# Designing an antibody against a Vibrio DUF721 domain-containing protein

Target: MRLERIKEGEFKRLAQLKAFEGVLAQESSTVANKFHLIGVNFTQQVQYAVRAGRTDTLRAWRMDHLTTLIKSHGITRMEVRFSEKPDGS

Starting antibody Fv, numbered sequentially along each chain: VH: QVQLQQSGPGLVKPSQTLSLTCGISGDSISSKYTSWNWLRQSPSRGLEWLGRTYVNSSWKNDYAVSMKSRITINPDTSRNQFSLQLNSVTPEDTAVYYCARELEVDPDEPVYYMDVWGRGTLVTVSS VL: QSVLTQPPSASGTPGQRVTISCSGSSSNIEDNTVNWYQQVPGKPPKLLIYYNNKRPSGVSDRFSGSKSGTSASLAISGLQSEDEADYYCEADDDNSPSVVFGGGTKLTVL

Modelled complex:
């Protein structure tokens, strides 16, 4: 599945267009207790990961902030995935 | 204390390549959550961002759309410096050129700014 | 033409409060954070305000920033002669890997 790193504004646009068939919060392997936001389109075989902005570093949120963001984009369901122990990353 | 030191010729003929170098002291060009930027400033266009280089698993470049066909920014990790090459210059490329460090302070609240600037290099494009 | 619009000049007398506006769009100012830079003649820009309204260490609390919708504002209270400089707003833009600046405002202290 192809991974695209997009800015939050593009994520909002795609969410408004109902482009995501699933939304995932993936626990970060590099930032403790924070999560990356990923929109998934299984039909087109693409994942859209939200970048921090000016670089392609993935943006990482506290879960409570991510929840607020997700709801503000009209998303009502999200899968949460925890990573294995961060010391092995 | 981070400092940026710029070098390169101040006079370039039209159609030639403008070439500048920015040396970094007090920090590493490979530092995480940083990017290394070139900008320029002229009376007619004001302050203008040209592009950046940074490492995230591999070296990456972002260029302003208006410059993308003519610009190259290269890191040199062994000398702890980065360069600007701008091809096919015209008198409209006459400006003071700056290099700048940009910090990405917090990825969950995207806080980023250019905190350290070089002194600037006036480059005149003239016959 | 700059992507962000600033008045080309502003002025005030010592002790007054001056504001400098910065107008953009939903893809830059509204969706992203705004930085402000001060440039004294002959010097490079210096960070003045970041993340809309935060001051780096060493910047006087006479400087403040705010953002509403597609507009941002820099306020300078207790105006002093050393505040005479050029001021630039800056933001990221969602539509490209671009950093966009305002055209700059020359502040004169009368």
């Amino acid at each position: 599945m192809r991974l695209e790193r997009i800015k939050e504004g593009e994520f909002k646009r795609l969410a408004q267009l109902k482009a995501f068939e699933g939304v995932l919060a993936q626990e970060s392997s590099t930032v403790a207790n924070k999560f990356h936001l990923i929109g998934v389109n299984f039909t087109q075989q693409v994942q859209y990961a939200v970048r921090a902005g000016r670089t392609d570093t993935l943006r990482a949120w506290r879960m409570d902030h991510l929840t607020t963001l997700i709801k503000s984009h009209g998303i009502t369901r999200m899968e949460v995935r925890f990573s294995e122990k961060p010391d092995g990353s | 204390q981070v400092q940026l030191q710029q070098s390169g010729p101040g006079l370039v003929k039209p159609s030639q390549t403008l070439s500048l170098t920015c040396g970094i002291s007090g920090d590493s060009i490979s530092s995480k959550y940083t990017s290394w930027n070139w900008l320029r400033q002229s009376p007619s266009r004001g302050l203008e961002w040209l592009g950046r280089t940074y490492v995230n698993s591999s070296w990456k470049n972002d260029y302003a759309v208006s410059m993308k066909s003519r610009i190259t920014i290269n890191p040199d990790t062994s000398r702890n410096q980065f360069s600007l090459q701008l091809n096919s210059v015209t008198p409209e490329d006459t400006a003071v050129y700056y290099c700048a460090r940009e910090l990405e302070v917090d990825p969950d609240e995207p806080v980023y700014y250019m905190d350290v600037w070089g002194r600037g290099t006036l480059v005149t494009v003239s016959s | 033409q700059s992507v962000l619009t600033q008045p080309p000049s502003a002025s005030g007398t010592p002790g007054q409060r001056v504001t400098i506006s910065c107008s953009g769009s939903s893809s830059n100012i509204e969706d992203n954070t705004v930085n402000w830079y001060q440039q004294v003649p002959g010097k490079p820009p210096k960070l003045l305000i970041y993340y809309n309204n935060k001051r780096p260490s060493g910047v006087s609390d006479r400087f403040s920033g705010s953002k509403s919708g597609t507009s941002a504002s820099l306020a300078i209270s207790g105006l002093q002669s050393e505040d005479e400089a050029d001021y630039y707003c800056e933001a990221d833009d969602d539509n490209s890997p671009s950093v966009v600046f305002g055209g700059g405002t020359k502040l004169t202290v009368l």

All structures and binding effects described here come from computation rather than experiment.

## The CDR-H2, CDR-H3 and CDR-L3 loops

Q: Heavy-chain Asn56 hydrogen-bonds to target Asp56, and light-chain Val99 rests against target Arg54. What does heavy-chain N56S/light-chain V99Y do?

A: It ranks lower than the starting baseline and has no reliable pose. Serine may be too short to reach Asp56, or tyrosine too bulky.

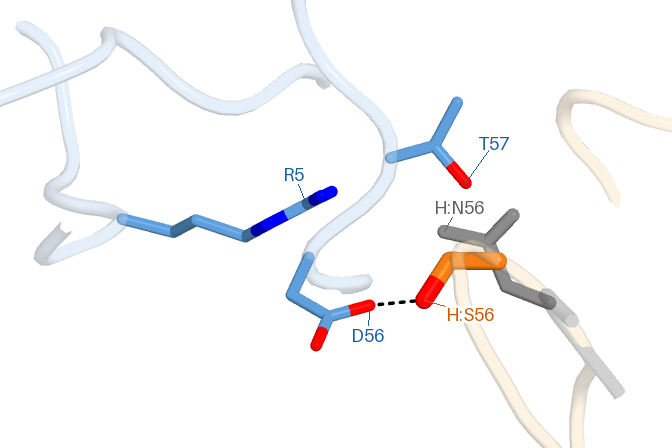
Heavy-chain N56S near target Arg5, Asp56 and Thr57, with the old side chain gray, the new orange and the target blue. These views use one predicted model apiece and draw its polar contacts as dashes; the description keeps to bonds found in a majority of the models.

Q: Heavy-chain Pro110 lies against target Arg59, while light-chain Pro97 grazes target Lys7. How does heavy-chain P110A/light-chain P97R compare?

A: It is predicted to improve binding and becomes the baseline. Ala110 meets target Ala52, and Arg97 forms salt bridges with target Glu4 and Glu10. Charge pairing plausibly helps, though neither change is tested alone.

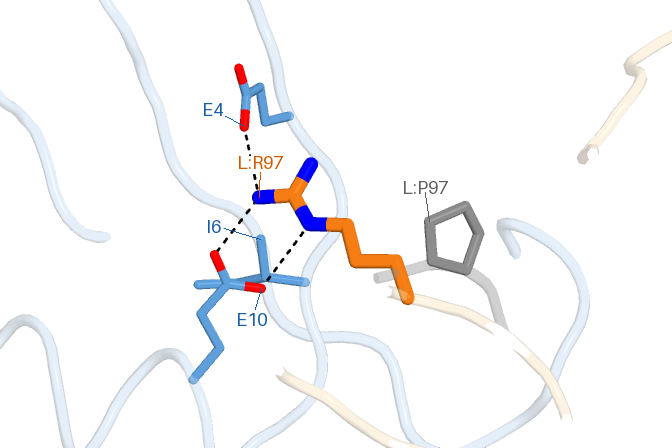
Light-chain P97R near target Glu4, Ile6 and Glu10, with the old binder overlaid on the new pose.

Q: Heavy-chain Tyr54 covers target Thr55 and Asp56, hydrogen-bonding to the latter's backbone. Light-chain Ala91 brushes target Arg54. What follows from heavy-chain Y54K/light-chain A91M?

A: The mutant ranks far lower, with no dependable pose. Lysine lacks tyrosine's flat ring and hydroxyl, and methionine may crowd its neighbours.

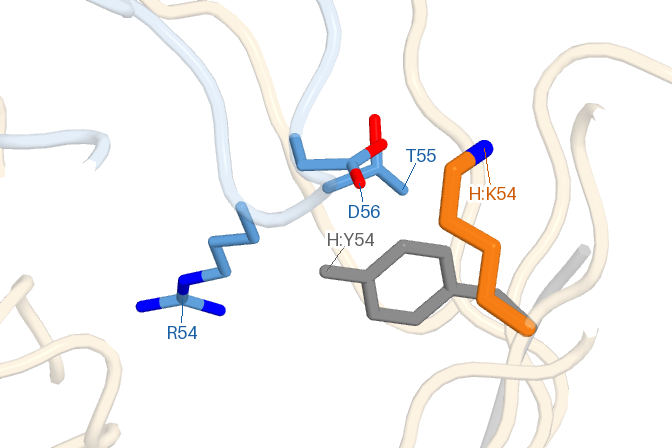
Heavy-chain Y54K overlaid on the earlier pose, near target Arg54, Thr55 and Asp56.

Q: Light-chain Asp92 pairs with target Lys7 and Arg54, and light-chain Asp94 skims target Lys7, Gly9 and Glu10. What about light-chain D92S/D94N?

A: This is predicted to impair binding severely, and the pose is uncertain. Removing negative charge beside basic target residues is the likely cause.

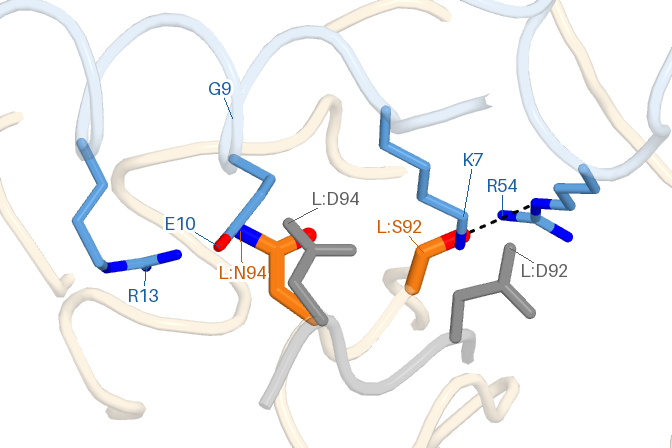
Light-chain D92S/D94N near target Lys7, Gly9, Glu10, Arg13 and Arg54.

Q: Heavy-chain Glu104 hydrogen-bonds to target Thr55 and the Arg54 backbone. With light-chain Asp92 still bridging target Lys7 and Arg54, how does heavy-chain E104Y/light-chain D92E fare?

A: It ranks far lower. Tyr104 only leans on Thr55, and Glu92 keeps the Lys7 salt bridge but merely touches Arg54. The aromatic ring may fit poorly here.

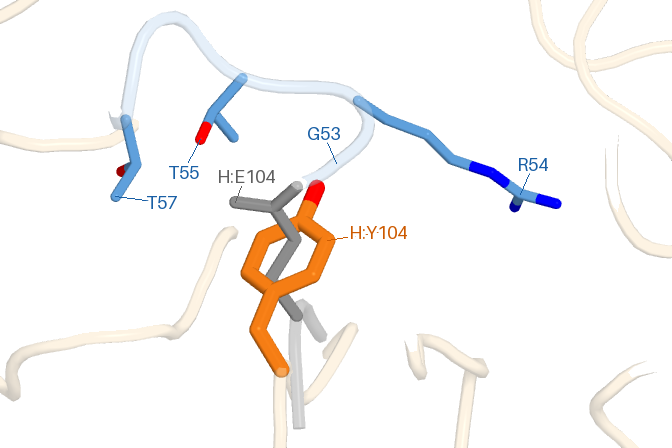
Heavy-chain E104Y near target Gly53, Arg54, Thr55 and Thr57.

## Around target Arg54 and Lys12

Q: Heavy-chain Arg52 hydrogen-bonds to the target Arg54 backbone, light-chain Asp31 pairs with target Lys12, and light-chain Val99 contacts Arg54. What happens with heavy-chain R52N/light-chain D31E/V99Y?

A: The mutant ranks lower. Tyr99 still touches Arg54, but Asn52 loses steady contact and Glu31 hardly reaches Lys12. Either loss could matter.

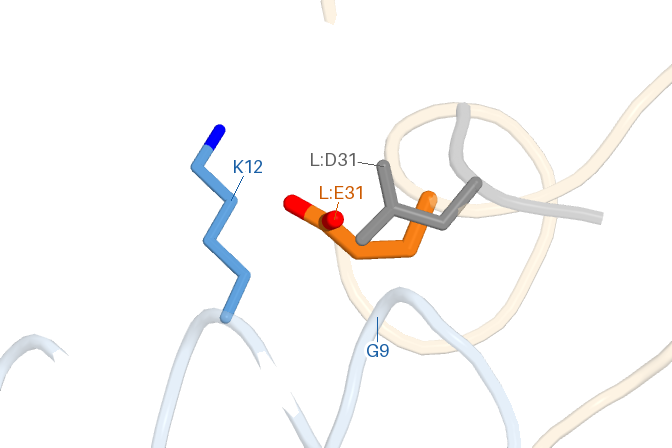
Light-chain D31E near target Gly9 and Lys12.

Q: Heavy-chain Tyr54 hydrogen-bonds to the target Asp56 backbone, heavy-chain Glu102 pairs with target Arg54, and light-chain Ala91 grazes Arg54. Where does heavy-chain Y54H/E102V/light-chain A91G rank?

A: It ranks lower than the baseline. His54 and Val102 stay in contact but give up the hydrogen bond and salt bridge, respectively, suggesting that these polar links count.

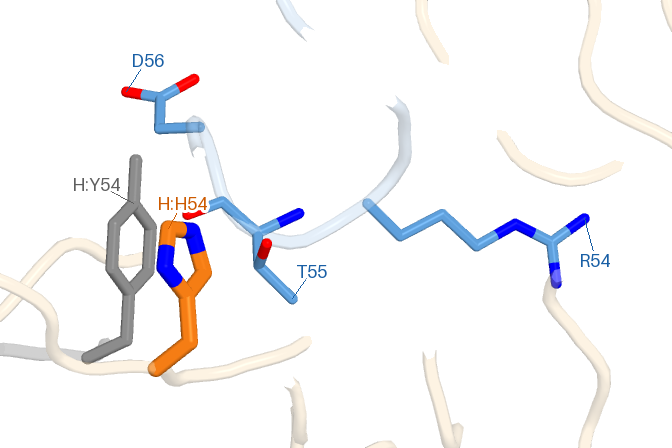
Heavy-chain Y54H near target Arg54, Thr55 and Asp56.

## The CDR-H3 tip and CDR-L3

Q: Heavy-chain Ser35 has no steady contact, heavy-chain Asp108 hydrogen-bonds with target Arg59 and Ala60, and light-chain Asp92 bridges target Lys7 and Arg54. What does heavy-chain S35D/D108E/light-chain D92E do?

A: It ranks far lower. Without a trustworthy pose the cause is unclear, though a charge at position 35 may be hard to accommodate.

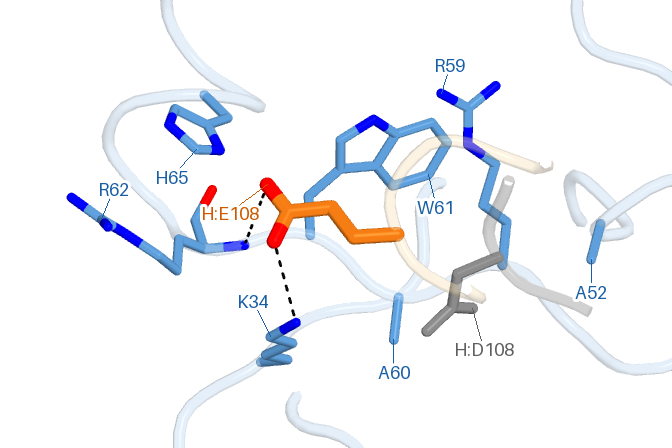
Heavy-chain D108E near target Lys34, Ala52, Arg59, Trp61 and His65.

Q: Light-chain Asp92 pairs with target Lys7 and Arg54, and light-chain Arg97 with target Glu4 and Glu10. How does light-chain D92E/R97K compare?

A: It is predicted to impair binding greatly. Glu92 holds only Lys7, and Lys97 makes no lasting contact. Lysine keeps the charge but may lack arginine's reach and hydrogen-bonding geometry.

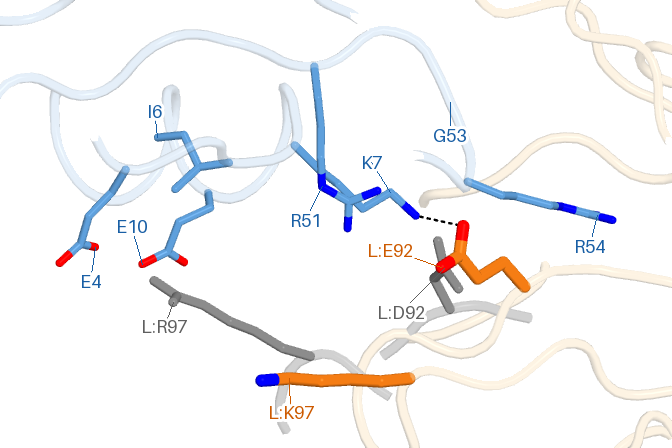
Light-chain D92E/R97K near target Glu4, Lys7, Glu10 and Arg54.

Q: Heavy-chain Ser57 has no steady partner, Pro107 touches target Thr57, and Asp108 engages target Arg59 and Ala60. What comes of heavy-chain S57E/P107L/D108E?

A: It ranks far higher and becomes the baseline. Glu57 pairs with target Arg5. Leu107 keeps Thr57 and, with the backbone NH that proline lacks, hydrogen-bonds to Arg59. The longer Glu108 pairs with target Lys34, lies against Trp61, and hydrogen-bonds to His65 and the Arg62 backbone. Any of these could contribute.

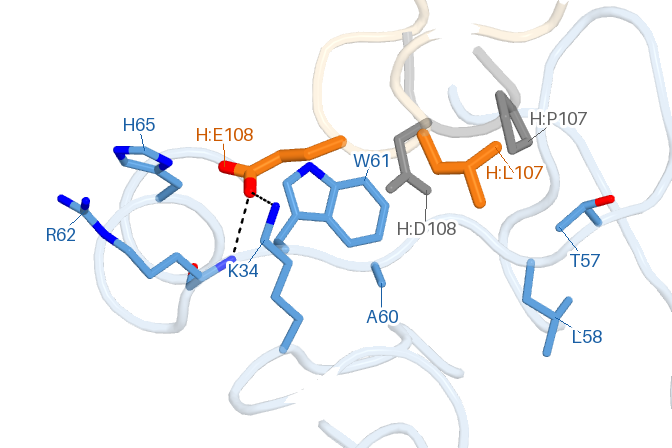
Heavy-chain P107L/D108E near target Lys34, Thr57, Trp61, Arg62 and His65.

## Beside target Lys7 and Arg54

Q: Heavy-chain Tyr113 and light-chain Ser98 have no steady target contact, while light-chain Asp92 bridges target Lys7 and Arg54. What about heavy-chain Y113R/light-chain D92E/S98A?

A: The mutant ranks far lower. Glu92 trades Arg54 for target Arg51, while Arg113 and Ala98 stay off the target. They may disturb loop shape, which the contacts cannot establish.

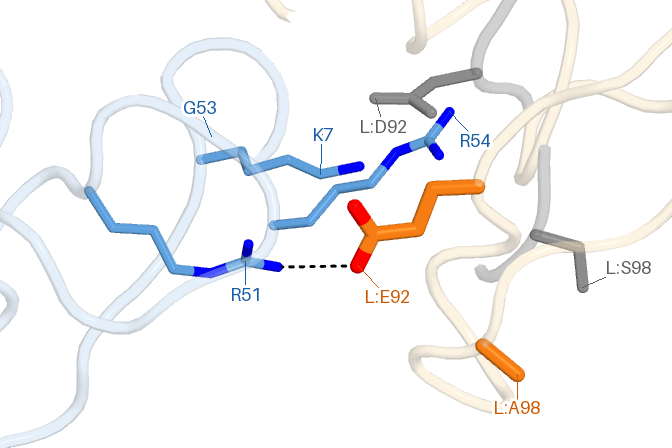
Light-chain D92E/S98A near target Lys7, Arg51, Gly53 and Arg54.

Q: Heavy-chain Asn56 hydrogen-bonds to target Asp56, and light-chain Asp92 pairs with target Lys7 and Arg54. How does heavy-chain N56A/light-chain D92E fare?

A: It is predicted to impair binding sharply. Glu92 pairs with target Lys7 and Arg51, and Ala56 loses contact. Together with N56S, this suggests that asparagine's amide matters.

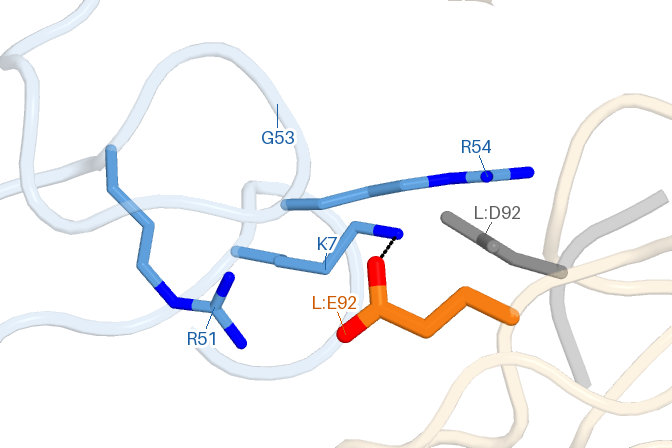
Light-chain D92E near target Lys7, Arg51, Gly53 and Arg54.

Q: Heavy-chain Ser35 grazes target Arg54 and Thr55, heavy-chain Tyr112 lies against Arg54, and light-chain Asp92 bridges Arg54 and Lys7. What follows from heavy-chain S35D/Y112W/light-chain D92E?

A: This ranks far lower. Asp35 meets Thr55, Trp112 covers target Ala52 and Arg54, and Glu92 again turns to target Arg51. Heavy-chain Asn56 and Glu104 lose hydrogen bonds, perhaps through crowding.

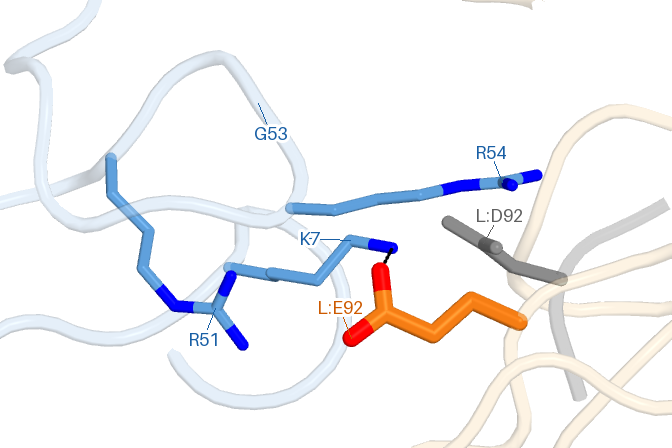
Light-chain D92E beside target Lys7, Arg51, Gly53 and Arg54.

## Along the target's 52–57 loop and beyond

Q: Heavy-chain Glu57 pairs with target Arg5, and heavy-chain Glu104 touches target Ala52 and hydrogen-bonds to Thr55. What does heavy-chain E57K/E104I do?

A: It ranks lower. Ile104 settles against target Ala52 and Thr57, while Lys57 loses contact. Reversing the charge opposite Arg5 is the likelier cost.

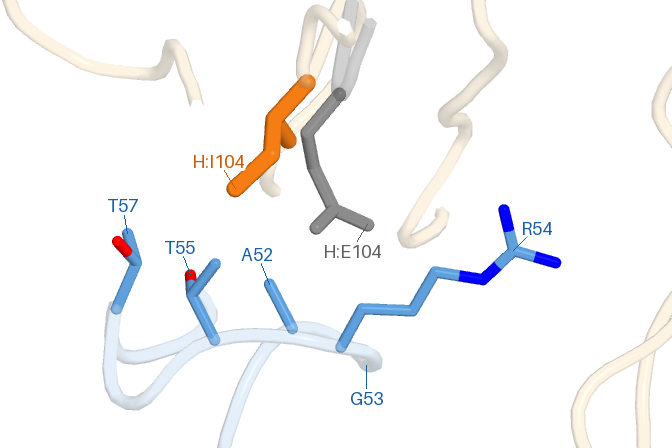
Heavy-chain E104I near target Ala52, Gly53, Arg54, Thr55 and Thr57.

Q: Heavy-chain Arg52 hydrogen-bonds to the target Arg54 backbone, and light-chain Ala91 brushes that residue. How does heavy-chain R52L/light-chain A91F compare?

A: It is predicted to impair binding substantially. Leu52 touches Arg54 without the hydrogen bond, Phe91 makes no steady contact, and heavy-chain Tyr54 and Asn56 lose target Asp56. Arg52 may help align this loop despite facing a like charge.

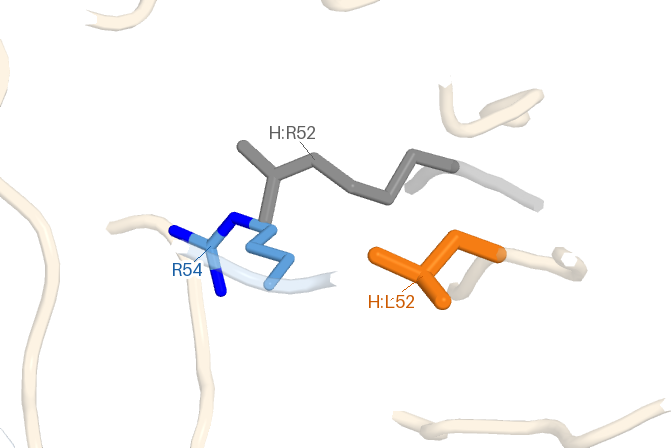
Heavy-chain R52L near target Arg54.

Q: Heavy-chain Glu104 contacts target Ala52 and Thr55, and light-chain Asp92 bridges target Lys7 and Arg54. What happens with heavy-chain E104L/light-chain D92E?

A: The mutant ranks higher and becomes the baseline. Leu104 nestles against target Ala52 and Thr57, Glu92 keeps the Lys7 salt bridge, and heavy-chain Tyr112 gains a hydrogen bond to the target Gly53 backbone. Leucine probably suits these methyl-bearing neighbours. D92E is evidently tolerable here, so it cannot simply be blamed for earlier losses.

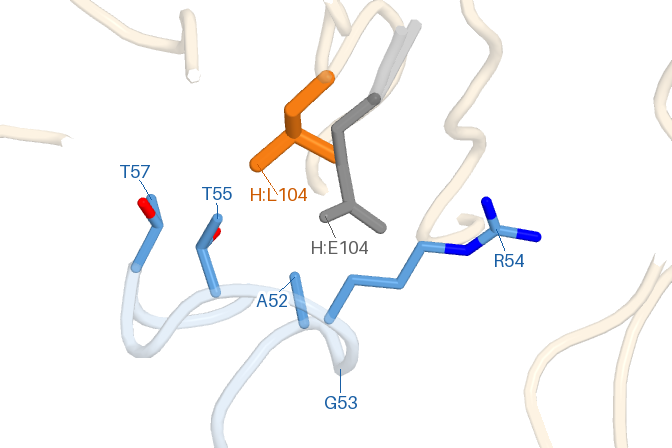
Heavy-chain E104L near target Ala52, Gly53, Arg54, Thr55 and Thr57.

Q: Heavy-chain Asn56 hydrogen-bonds to target Asp56, heavy-chain Glu108 engages target Lys34, Arg62 and His65, and light-chain Glu90 pairs with target Arg54. Where does heavy-chain N56R/E108M/light-chain E90D rank?

A: It ranks far lower. Arg56 bonds to target Thr57 instead, and the shorter Asp90 loses Arg54. Met108 still lies against target Trp61 and His65 but forfeits its side-chain polar links, suggesting that packing alone cannot replace them.

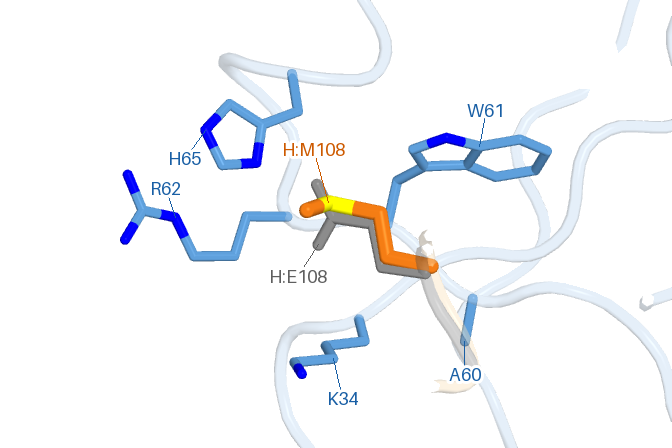
Heavy-chain E108M near target Lys34, Ala60, Trp61, Arg62 and His65.

## The whole interface

The best design carries heavy-chain S57E/E104L/P107L/D108E/P110A and light-chain D92E/P97R. It ranks far higher than the start, and its interface is modelled with confidence.

Final sequence: VH: QVQLQQSGPGLVKPSQTLSLTCGISGDSISSKYTSWNWLRQSPSRGLEWLGRTYVNESWKNDYAVSMKSRITINPDTSRNQFSLQLNSVTPEDTAVYYCARELLVDLEEAVYYMDVWGRGTLVTVSS VL: QSVLTQPPSASGTPGQRVTISCSGSSSNIEDNTVNWYQQVPGKPPKLLIYYNNKRPSGVSDRFSGSKSGTSASLAISGLQSEDEADYYCEAEDDNSRSVVFGGGTKLTVL

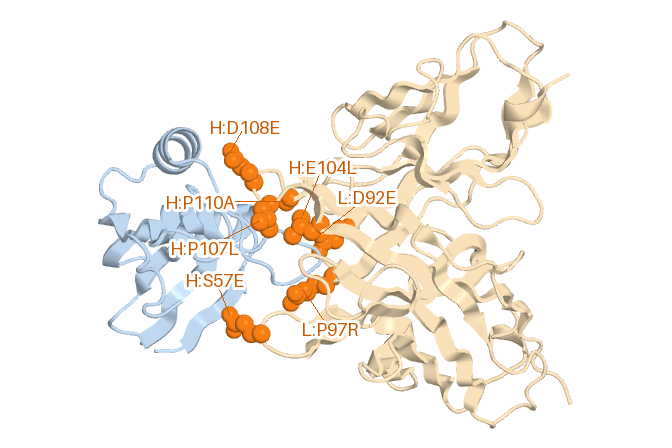
The final complex, with the target pale blue, the binder pale orange and changed side chains as orange spheres.

The predictions favor acidic side chains facing the target's basic residues: heavy-chain Glu102 and light-chain Glu90 at Arg54, light-chain Glu92 and Asp94 at Lys7, heavy-chain Glu57 at Arg5, and heavy-chain Glu108 at Lys34. Target Asp56 suits heavy-chain Tyr54, Asn56 and Lys60, while heavy-chain Arg52 and Tyr112 hydrogen-bond to the neighbouring backbone. Target Ala52 and Thr57 suit aliphatic residues, namely heavy-chain Leu104, Leu107 and Ala110. Light-chain Arg97 is less certain, since it ends up near target Arg51 without its earlier salt bridges.

Although every mutant combines changes, the predictions argue against removing those acidic charges, replacing heavy-chain Arg52, Tyr54 or Asn56, placing aspartate at heavy-chain 35, or adding bulk at light-chain 91 or 99.